# A helical minibinder on a cysteine-rich receptor domain

The starting design is a small helical protein that rests its first and third helices against a surface made mostly of loops. Its target is a TNFR-Cys domain-containing protein from Nannospalax galili.

Target sequence: MSATPESLSSCRLDEYRSARHCCKLCPAGEHVGESCVSPHTQGECAKCEPGTFTKSANGLDSCLLCSTCGDDQEMMAECTATRDRICQCRKGHFYHDPESSEICRQCTKCPPETSVLQECSSTADTVCSSAAP

Starting binder: GTEDELEAIFLRYGSQEGSEEMAEEIRRYKPSRRLLREFLRIAEQNSRFDEEFRDFLEELLRER

In silico complex, binder last:
Amino acid sequence: MSATPESLSSCRLDEYRSARHCCKLCPAGEHVGESCVSPHTQGECAKCEPGTFTKSANGLDSCLLCSTCGDDQEMMAECTATRDRICQCRKGHFYHDPESSEICRQCTKCPPETSVLQECSSTADTVCSSAAP
Amino acid sequence: GTEDELEAIFLRYGSQEGSEEMAEEIRRYKPSRRLLREFLRIAEQNSRFDEEFRDFLEELLRER
Repeated sequence: MSATPESLSSCRLDEYRSARHCCKLCPAGEHVGESCVSPHTQGECAKCEPGTFTKSANGLDSCLLCSTCGDDQEMMAECTATRDRICQCRKGHFYHDPESSEICRQCTKCPPETSVLQECSSTADTVCSSAAP
Repeated sequence: GTEDELEAIFLRYGSQEGSEEMAEEIRRYKPSRRLLREFLRIAEQNSRFDEEFRDFLEELLRER
């Protein structure tokens, strides 16, 4: 059997592999509707429906559902066709584990004998000094 | 960096025809748990990924 590489397995960086051809990616805010009919061309891309998004050029056959903020979070940015909703812990709380969109924890309040070295943020707890100011 | 490259590859290979190649790339890059959760979210919402590929991602998330 000839070892000639098929062009489908070596698509360009701005292409995705369809069943027949390498096709140009659909832009952010869109998804693949119909794959391309000629190699290295763009097929039909469809706009993301309201409540869905794609953040980058892609070969996906559907857009992703926008995230919803949990009860312990507040919305910092609304979902758009190109950007997911951004949620953060409510003020006075922070994420315990930045690798998970899990439970918000209440920020530490520094004791009266100490001072704040680093203010609490949504991703890092307060850091207190060992001595009052 | 490296995870940005893997994510870009994942978004290009969003089809069942490339699932084995994509699985091999994911194993090679050894992505963080956060990125694996993102890939699983995409695979759950995109019909071009089959159940076998989703199971693969879930298994990787269990490993440390």

All structures here are computed, and each change in binding is a model's prediction rather than a measurement.

On the binder's first helix, Glu7 pairs with target Lys55, Leu11 lies against target Leu60, and Arg12 reaches target Leu13, Glu15 and Leu25. The third helix and the loop after it follow the target from Leu60 to Ser67. Each variant is built on, and compared with, the best design so far, called the reference.

## The first and third helices

Arg12→Trp/Gln45→Phe is predicted to weaken binding greatly. In the reference, binder Arg12 and Gln45 hydrogen-bond to the backbone of target Glu15 and Leu65, respectively. With both made aromatic, the model finds no reliable placement for the binder, so the new contacts cannot be read.

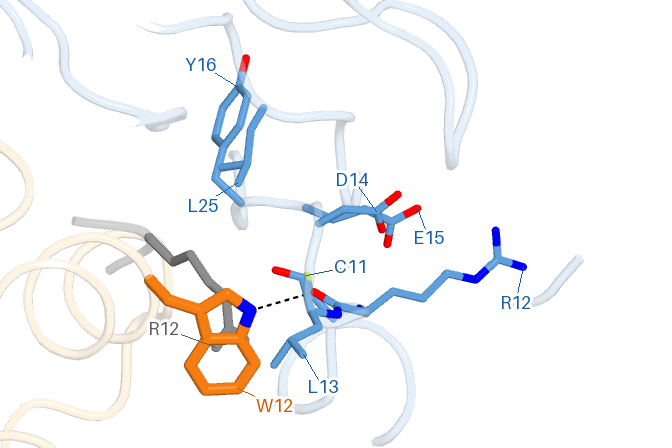
Arg12→Trp near target Leu13, Glu15 and Leu25, with the old side chain gray, the new one orange and target residues blue. The close-ups each come from a single predicted structure, whose polar contacts are dashed; the discussion ignores those that don't recur across predictions.

Glu7→Leu/Gln45→Tyr scores below the reference. Leucine gives up the salt bridge to target Lys55 and only grazes it. Tyrosine still rests on target Leu65 but loses glutamine's hydrogen bond to its backbone. Either loss could matter, and a new salt bridge from binder Glu17 to target Arg17 does not appear to compensate.

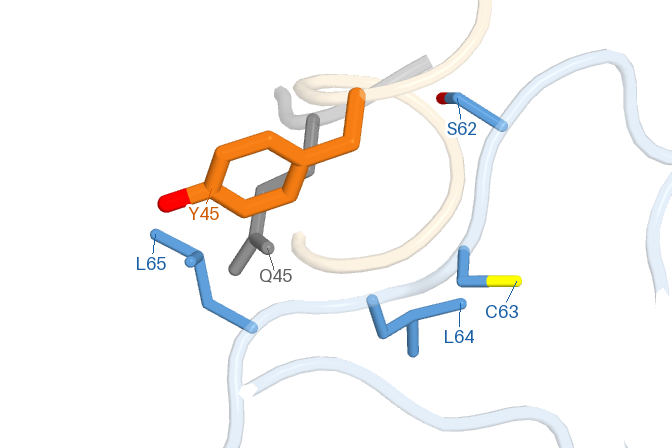
Gln45→Tyr beside target Ser62, Leu64 and Leu65.

With Arg37→His/Gln45→Gly, the modelled interaction gets weaker. Histidine lacks arginine's hydrogen bond to the backbone of target Glu99. Glycine keeps the main-chain bond to target Ser62 but has no side chain to engage Leu65, and it tends to destabilize helices. The two effects cannot be separated here.

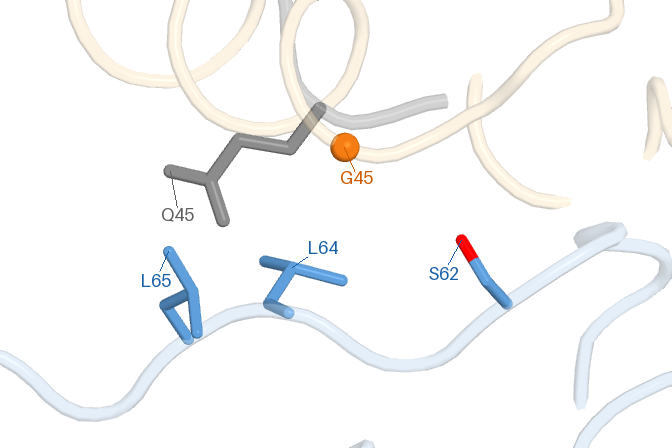
Gln45→Gly beside target Ser62, Leu64 and Leu65.

Arg12→Trp alone ranks lower. Tryptophan still bonds to the backbone of target Glu15 and touches Leu13, but it leaves Leu25, and binder Leu11 loses its main-chain bond to target Gly59. The rigid ring probably fits less well than a flexible arginine. The drop is smaller than in the double variant, suggesting that Phe45 adds to the damage there.

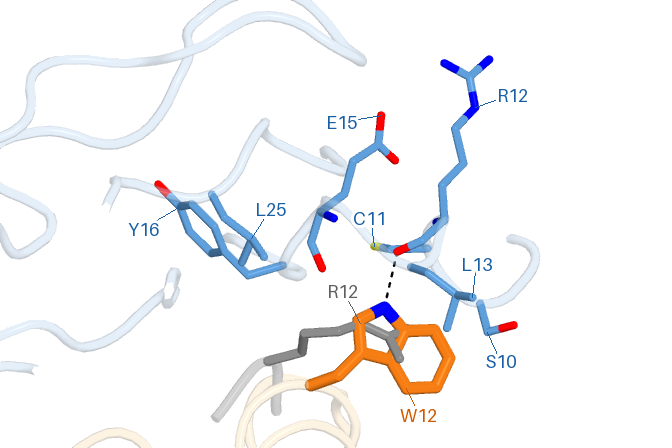
Arg12→Trp among target Arg12, Leu13, Glu15 and Leu25.

Glu7→Tyr/Lys30→Arg is predicted to strengthen binding and becomes the reference. Tyrosine trades the salt bridge with target Lys55 for packing against it, plausibly because a broad ring suits lysine's long hydrocarbon stem. Binder position 30 makes no lasting contact with either side chain. Tyrosine is thus the likelier contributor, although it is not tested alone.

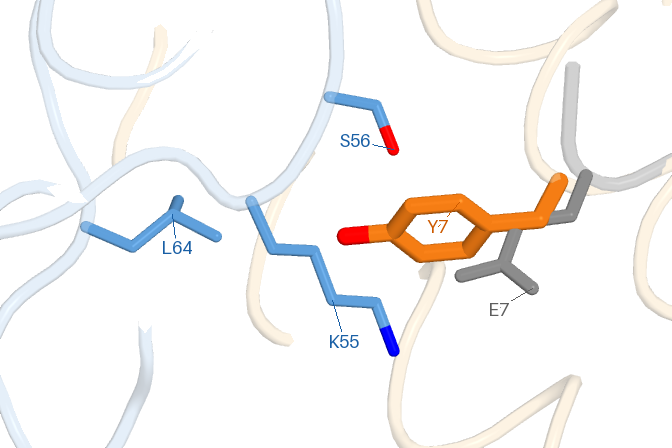
Glu7→Tyr near target Lys55, Ser56 and Leu64.

## The flanking loops and the patch around target Asp84

Tyr13→Val is predicted to be tolerated, and the reference stays. Neither side chain in this binder loop holds a steady contact with the target, which may explain the indifference.

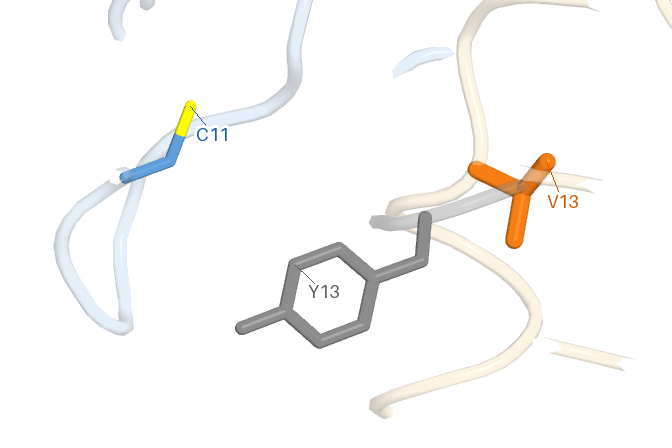
Tyr13→Val near target Cys11.

Ser15→Asp/Arg41→Gln ranks level with the reference. Aspartate turns a glancing contact with target Arg17 into a salt bridge. Glutamine gives up arginine's salt bridge to target Asp84 and its hydrogen bonds to Ser67 and the Leu65 backbone. A gain may offset a loss, or both may matter little.

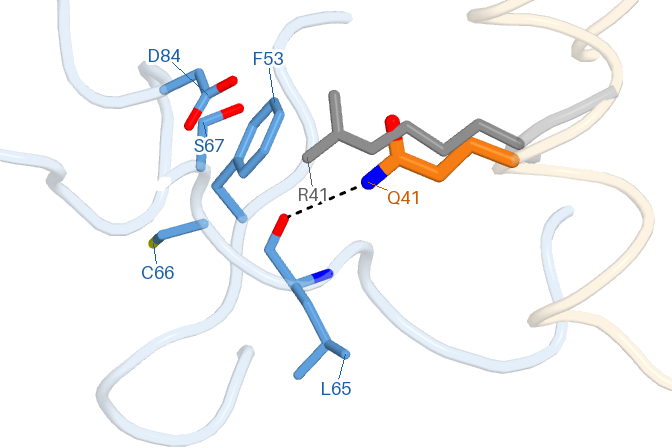
Arg41→Gln near target Leu65, Ser67 and Asp84.

Arg41→Lys leaves predicted binding about the same and is not kept. Lysine retains only the hydrogen bond to target Ser67. The salt bridge to target Asp84 therefore seems dispensable, perhaps because water competes well for such charges.

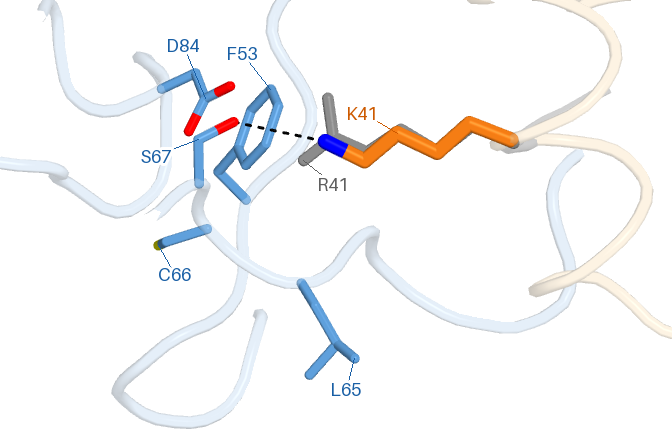
Arg41→Lys near target Leu65, Ser67 and Asp84.

The modelled interaction weakens with Arg41→Trp/Ile42→Ala. Tryptophan exchanges arginine's polar contacts for packing on target Leu65. Isoleucine spans target Leu60 and Leu64, whereas alanine reaches only Leu64. The binder shifts, gaining contacts elsewhere but losing the bond from its Leu11 to target Gly59. Since position 41 accepts other changes, reduced hydrophobic packing is a reasonable suspect, though tryptophan's bulk may contribute.

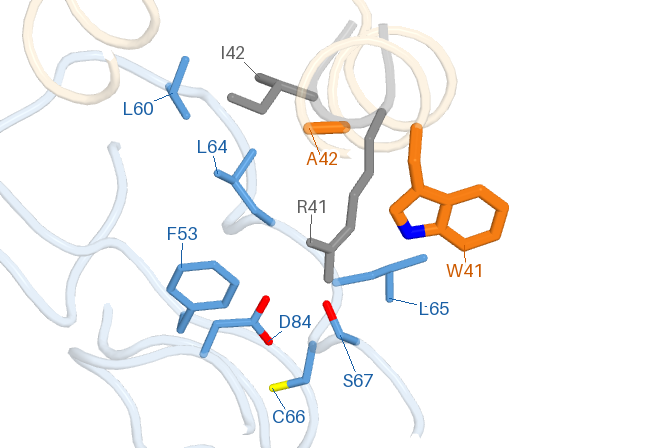
Arg41→Trp/Ile42→Ala against target Leu60, Leu64, Leu65 and Asp84.

Arg48→Gln scores above the reference and takes its place. In the reference, arginine lies against target Tyr16, Gly59 and Asp61 and bonds to the backbone of Arg17 and Gly59. Glutamine concentrates its hydrogen bonds on the backbone of Gly59 and Asp61, and its own main chain also bonds to Asp61. A shorter, neutral amide may fit this loop more comfortably, and it removes a positive charge from the vicinity of target Arg17.

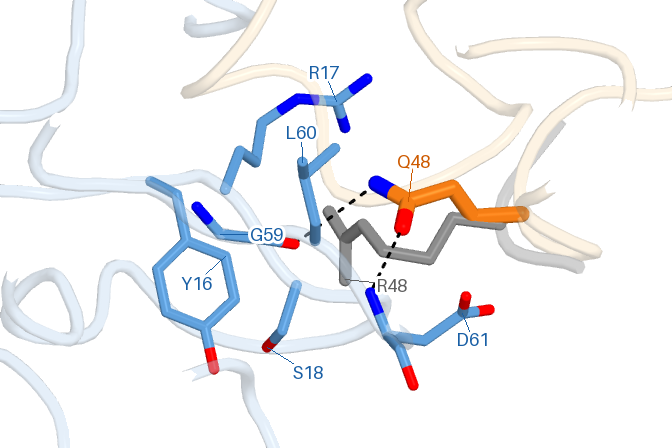
Arg48→Gln near target Tyr16, Arg17, Gly59 and Asp61.

Gly18→Arg makes no appreciable difference to the modelled interaction and is set aside. This position on the binder's second helix has no stable target contact before or after.

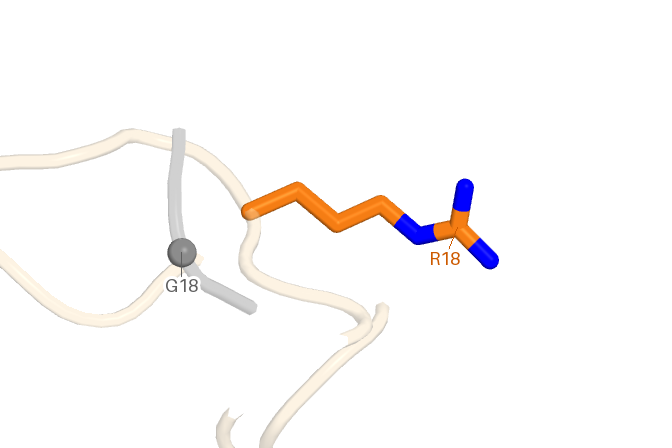
Gly18→Arg, with the old binder laid onto the new pose and no target residue close enough to draw.

## The central contacts with the target's backbone and leucines

Gln45→Asn/Phe49→Leu ranks far lower. Asparagine, a methylene shorter than glutamine, still touches target Leu64 but neither packs against Leu65 nor bonds to its backbone. Leucine loses phenylalanine's faint contact with target Leu60. Nearby, binder Asn46 and Gln48 lose bonds to target Ser62 and Gly59. Reach at position 45 may be important, but Phe49 could also support the binder's loop.

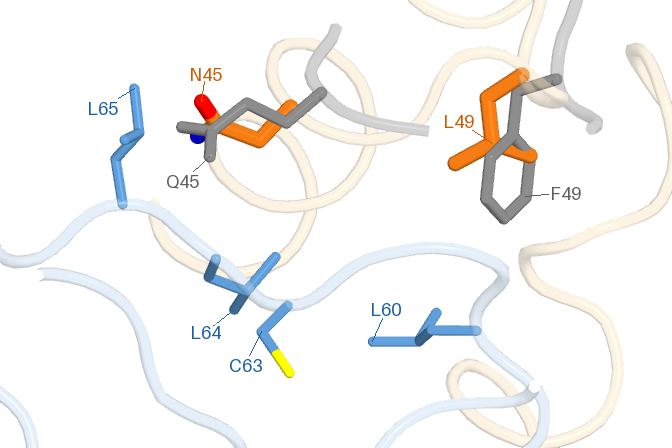
Gln45→Asn/Phe49→Leu near target Leu60, Leu64 and Leu65.

Arg12→Pro is predicted to be severely damaging. In this reference, arginine bonds to the backbone of target Cys11, Arg12 and Glu15, packs against Tyr16 and Leu25, and makes a main-chain bond to Arg17. Proline merely brushes target Glu15. It has no hydrogen-bond donor and can distort a helix, which may be why binder Leu11 also loses its bond to target Gly59.

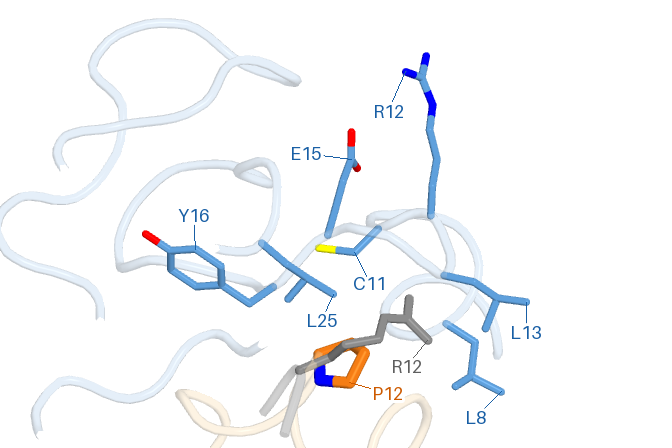
Arg12→Pro near target Cys11, Glu15, Tyr16 and Leu25.

Gly14→Gln/Ser15→Gln scores below the reference. Gln14 packs against target Tyr16 and Arg17 and bonds to the Gly59 backbone, but glycine's main-chain bond to Arg17 disappears. Gln15 loses serine's light contacts, and binder Arg12 leaves target Leu25. Glycine may permit a loop shape that a larger residue cannot adopt.

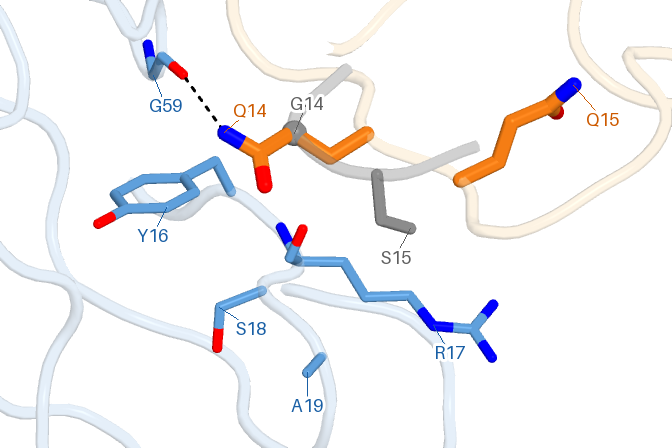
Gly14→Gln/Ser15→Gln beside target Tyr16, Arg17, Ser18 and Gly59.

Ile42→Phe makes the modelled interaction much weaker. Phenylalanine touches the same target residues as isoleucine, Leu60 and Leu64, but its neighbours suffer. Binder Arg41 loses its bond to target Ser67, Asn46 leaves target Leu60, and Gln48 loses its main-chain bond to target Asp61. The ring is probably too large for the space, so hydrophobicity alone is not enough.

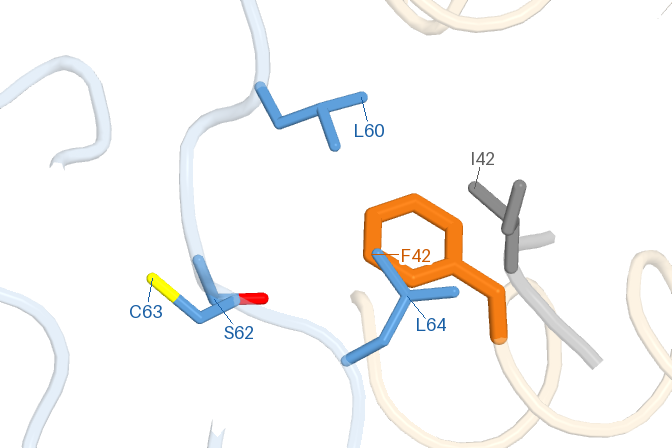
Ile42→Phe against target Leu60 and Leu64.

Predicted binding falls sharply with Met22→Thr/Asn46→Asp. Asparagine rests on target Leu60 and hydrogen-bonds to Asp61 and Ser62. Aspartate has a similar shape, but its side chain cannot donate hydrogen bonds and sets a negative charge beside target Asp61. Repulsion is a likely cause, although threonine also drops methionine's slight contact with target Leu8, and binder Leu11 and Arg12 lose contacts too.

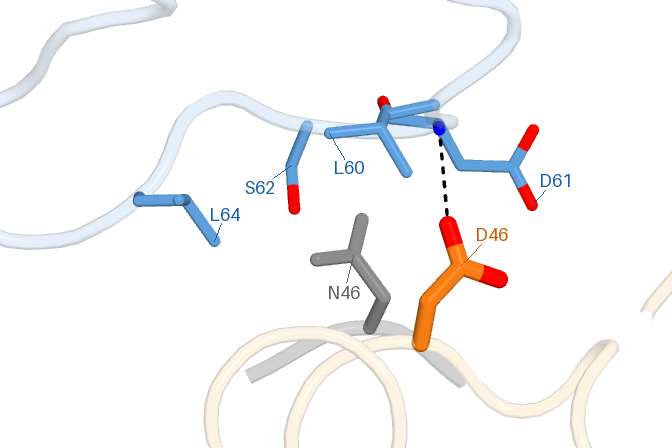
Asn46→Asp beside target Leu60, Asp61 and Ser62.

Arg12→Tyr/Ser15→Asp scores far below the reference. Tyrosine keeps the packing on target Leu25 but none of arginine's bonds to the target backbone. Aspartate this time forms no salt bridge with target Arg17. Because Asp15 appears earlier in a neutral variant, and tryptophan and proline also fare poorly at position 12, losing arginine is the more probable cause.

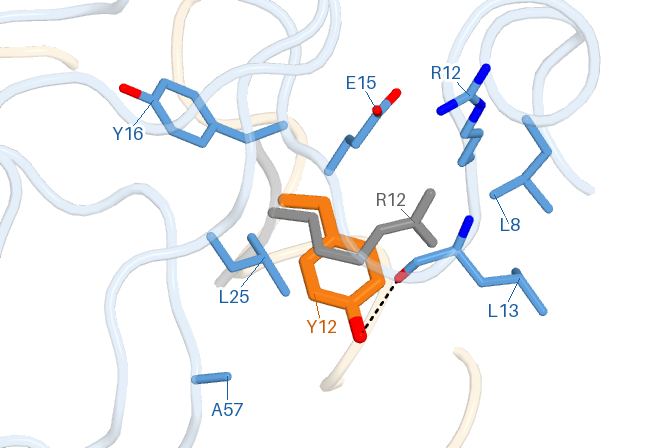
Arg12→Tyr near target Leu13, Glu15, Tyr16 and Leu25.

## The rim near target Leu8 and Glu99

Tyr13→Val/Arg37→Lys is predicted to be advantageous, and both replacements enter the reference. Valine lightly touches target Leu8, Arg17 and Gly59, where tyrosine has no steady contact. Lysine loses arginine's bond to the backbone of target Glu99, and some contacts of binder Gln45, Asn46 and Gln48 also lapse. These changes do not explain the gain. Valine alone is neutral in an earlier reference, so the benefit may come from lysine or from the combination.

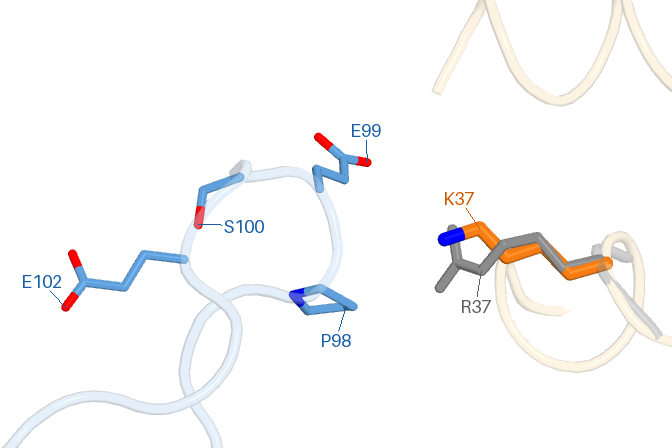
Arg37→Lys near target Pro98, Glu99 and Glu102.

Ile9→Leu/Arg41→Lys scores about the same as the reference, which is retained. Leucine packs against target Leu8, which isoleucine only skims, and binder Val13 and Glu21 also gain contacts there. Lysine keeps the bond to the backbone of target Leu65 but lets go of Phe53, Ser67 and Asp84. Once more, a visible change in contacts need not change the prediction.

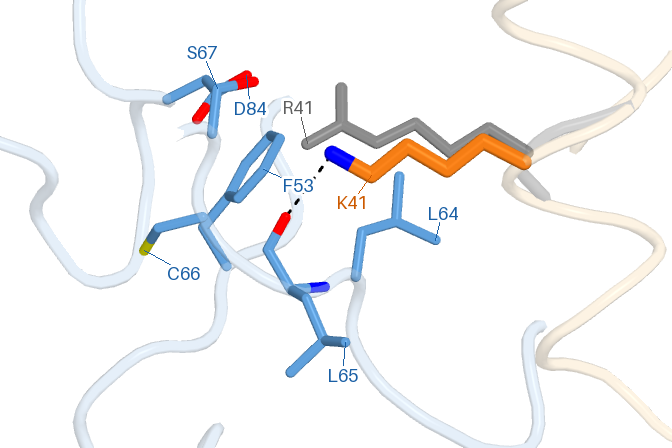
Arg41→Lys near target Phe53, Leu65, Ser67 and Asp84.

## The resulting interface

The best design carries Glu7→Tyr/Tyr13→Val/Lys30→Arg/Arg37→Lys/Arg48→Gln. It ranks far above the starting design, and its interface is predicted with confidence.

Final binder: GTEDELYAIFLRVGSQEGSEEMAEEIRRYRPSRRLLKEFLRIAEQNSQFDEEFRDFLEELLRER

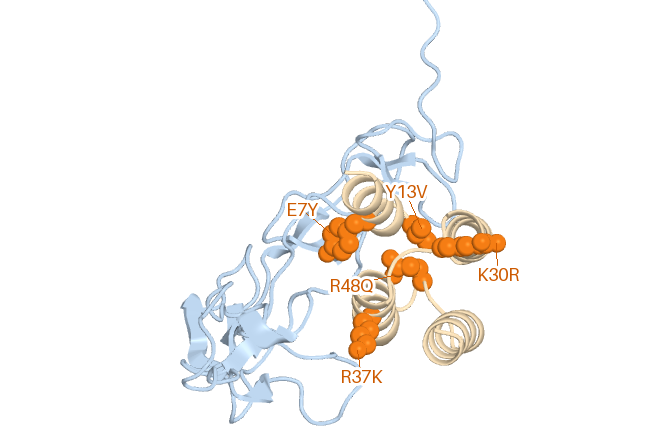
The final complex, with the target pale blue, the binder pale orange and side chains that differ from the start as orange spheres.

The predictions favor a binder that hydrogen-bonds to the target's exposed backbone while covering its leucines. Binder position 12 prefers arginine, long and rich in donors, for the target segment from Cys11 to Arg17. Position 42 suits a medium aliphatic side chain, isoleucine, on target Leu60 and Leu64, with binder Leu11 also covering Leu60. Neutral amides are favored along the target's Gly59 to Leu65 loop, with the clearest evidence for Gln48. The case for binder Gln45 and Asn46 rests on paired replacements, as does that for Gly14 beside target Arg17 and Tyr7 against target Lys55.

Binder positions 13, 18 and 41 appear more forgiving, and the bonds to target Asp84 and Glu99 seem optional. The predictions argue against rings or proline at position 12, an oversized residue at 42 and, more tentatively, a shortened or aromatic side chain at 45 or a negative charge next to target Asp61.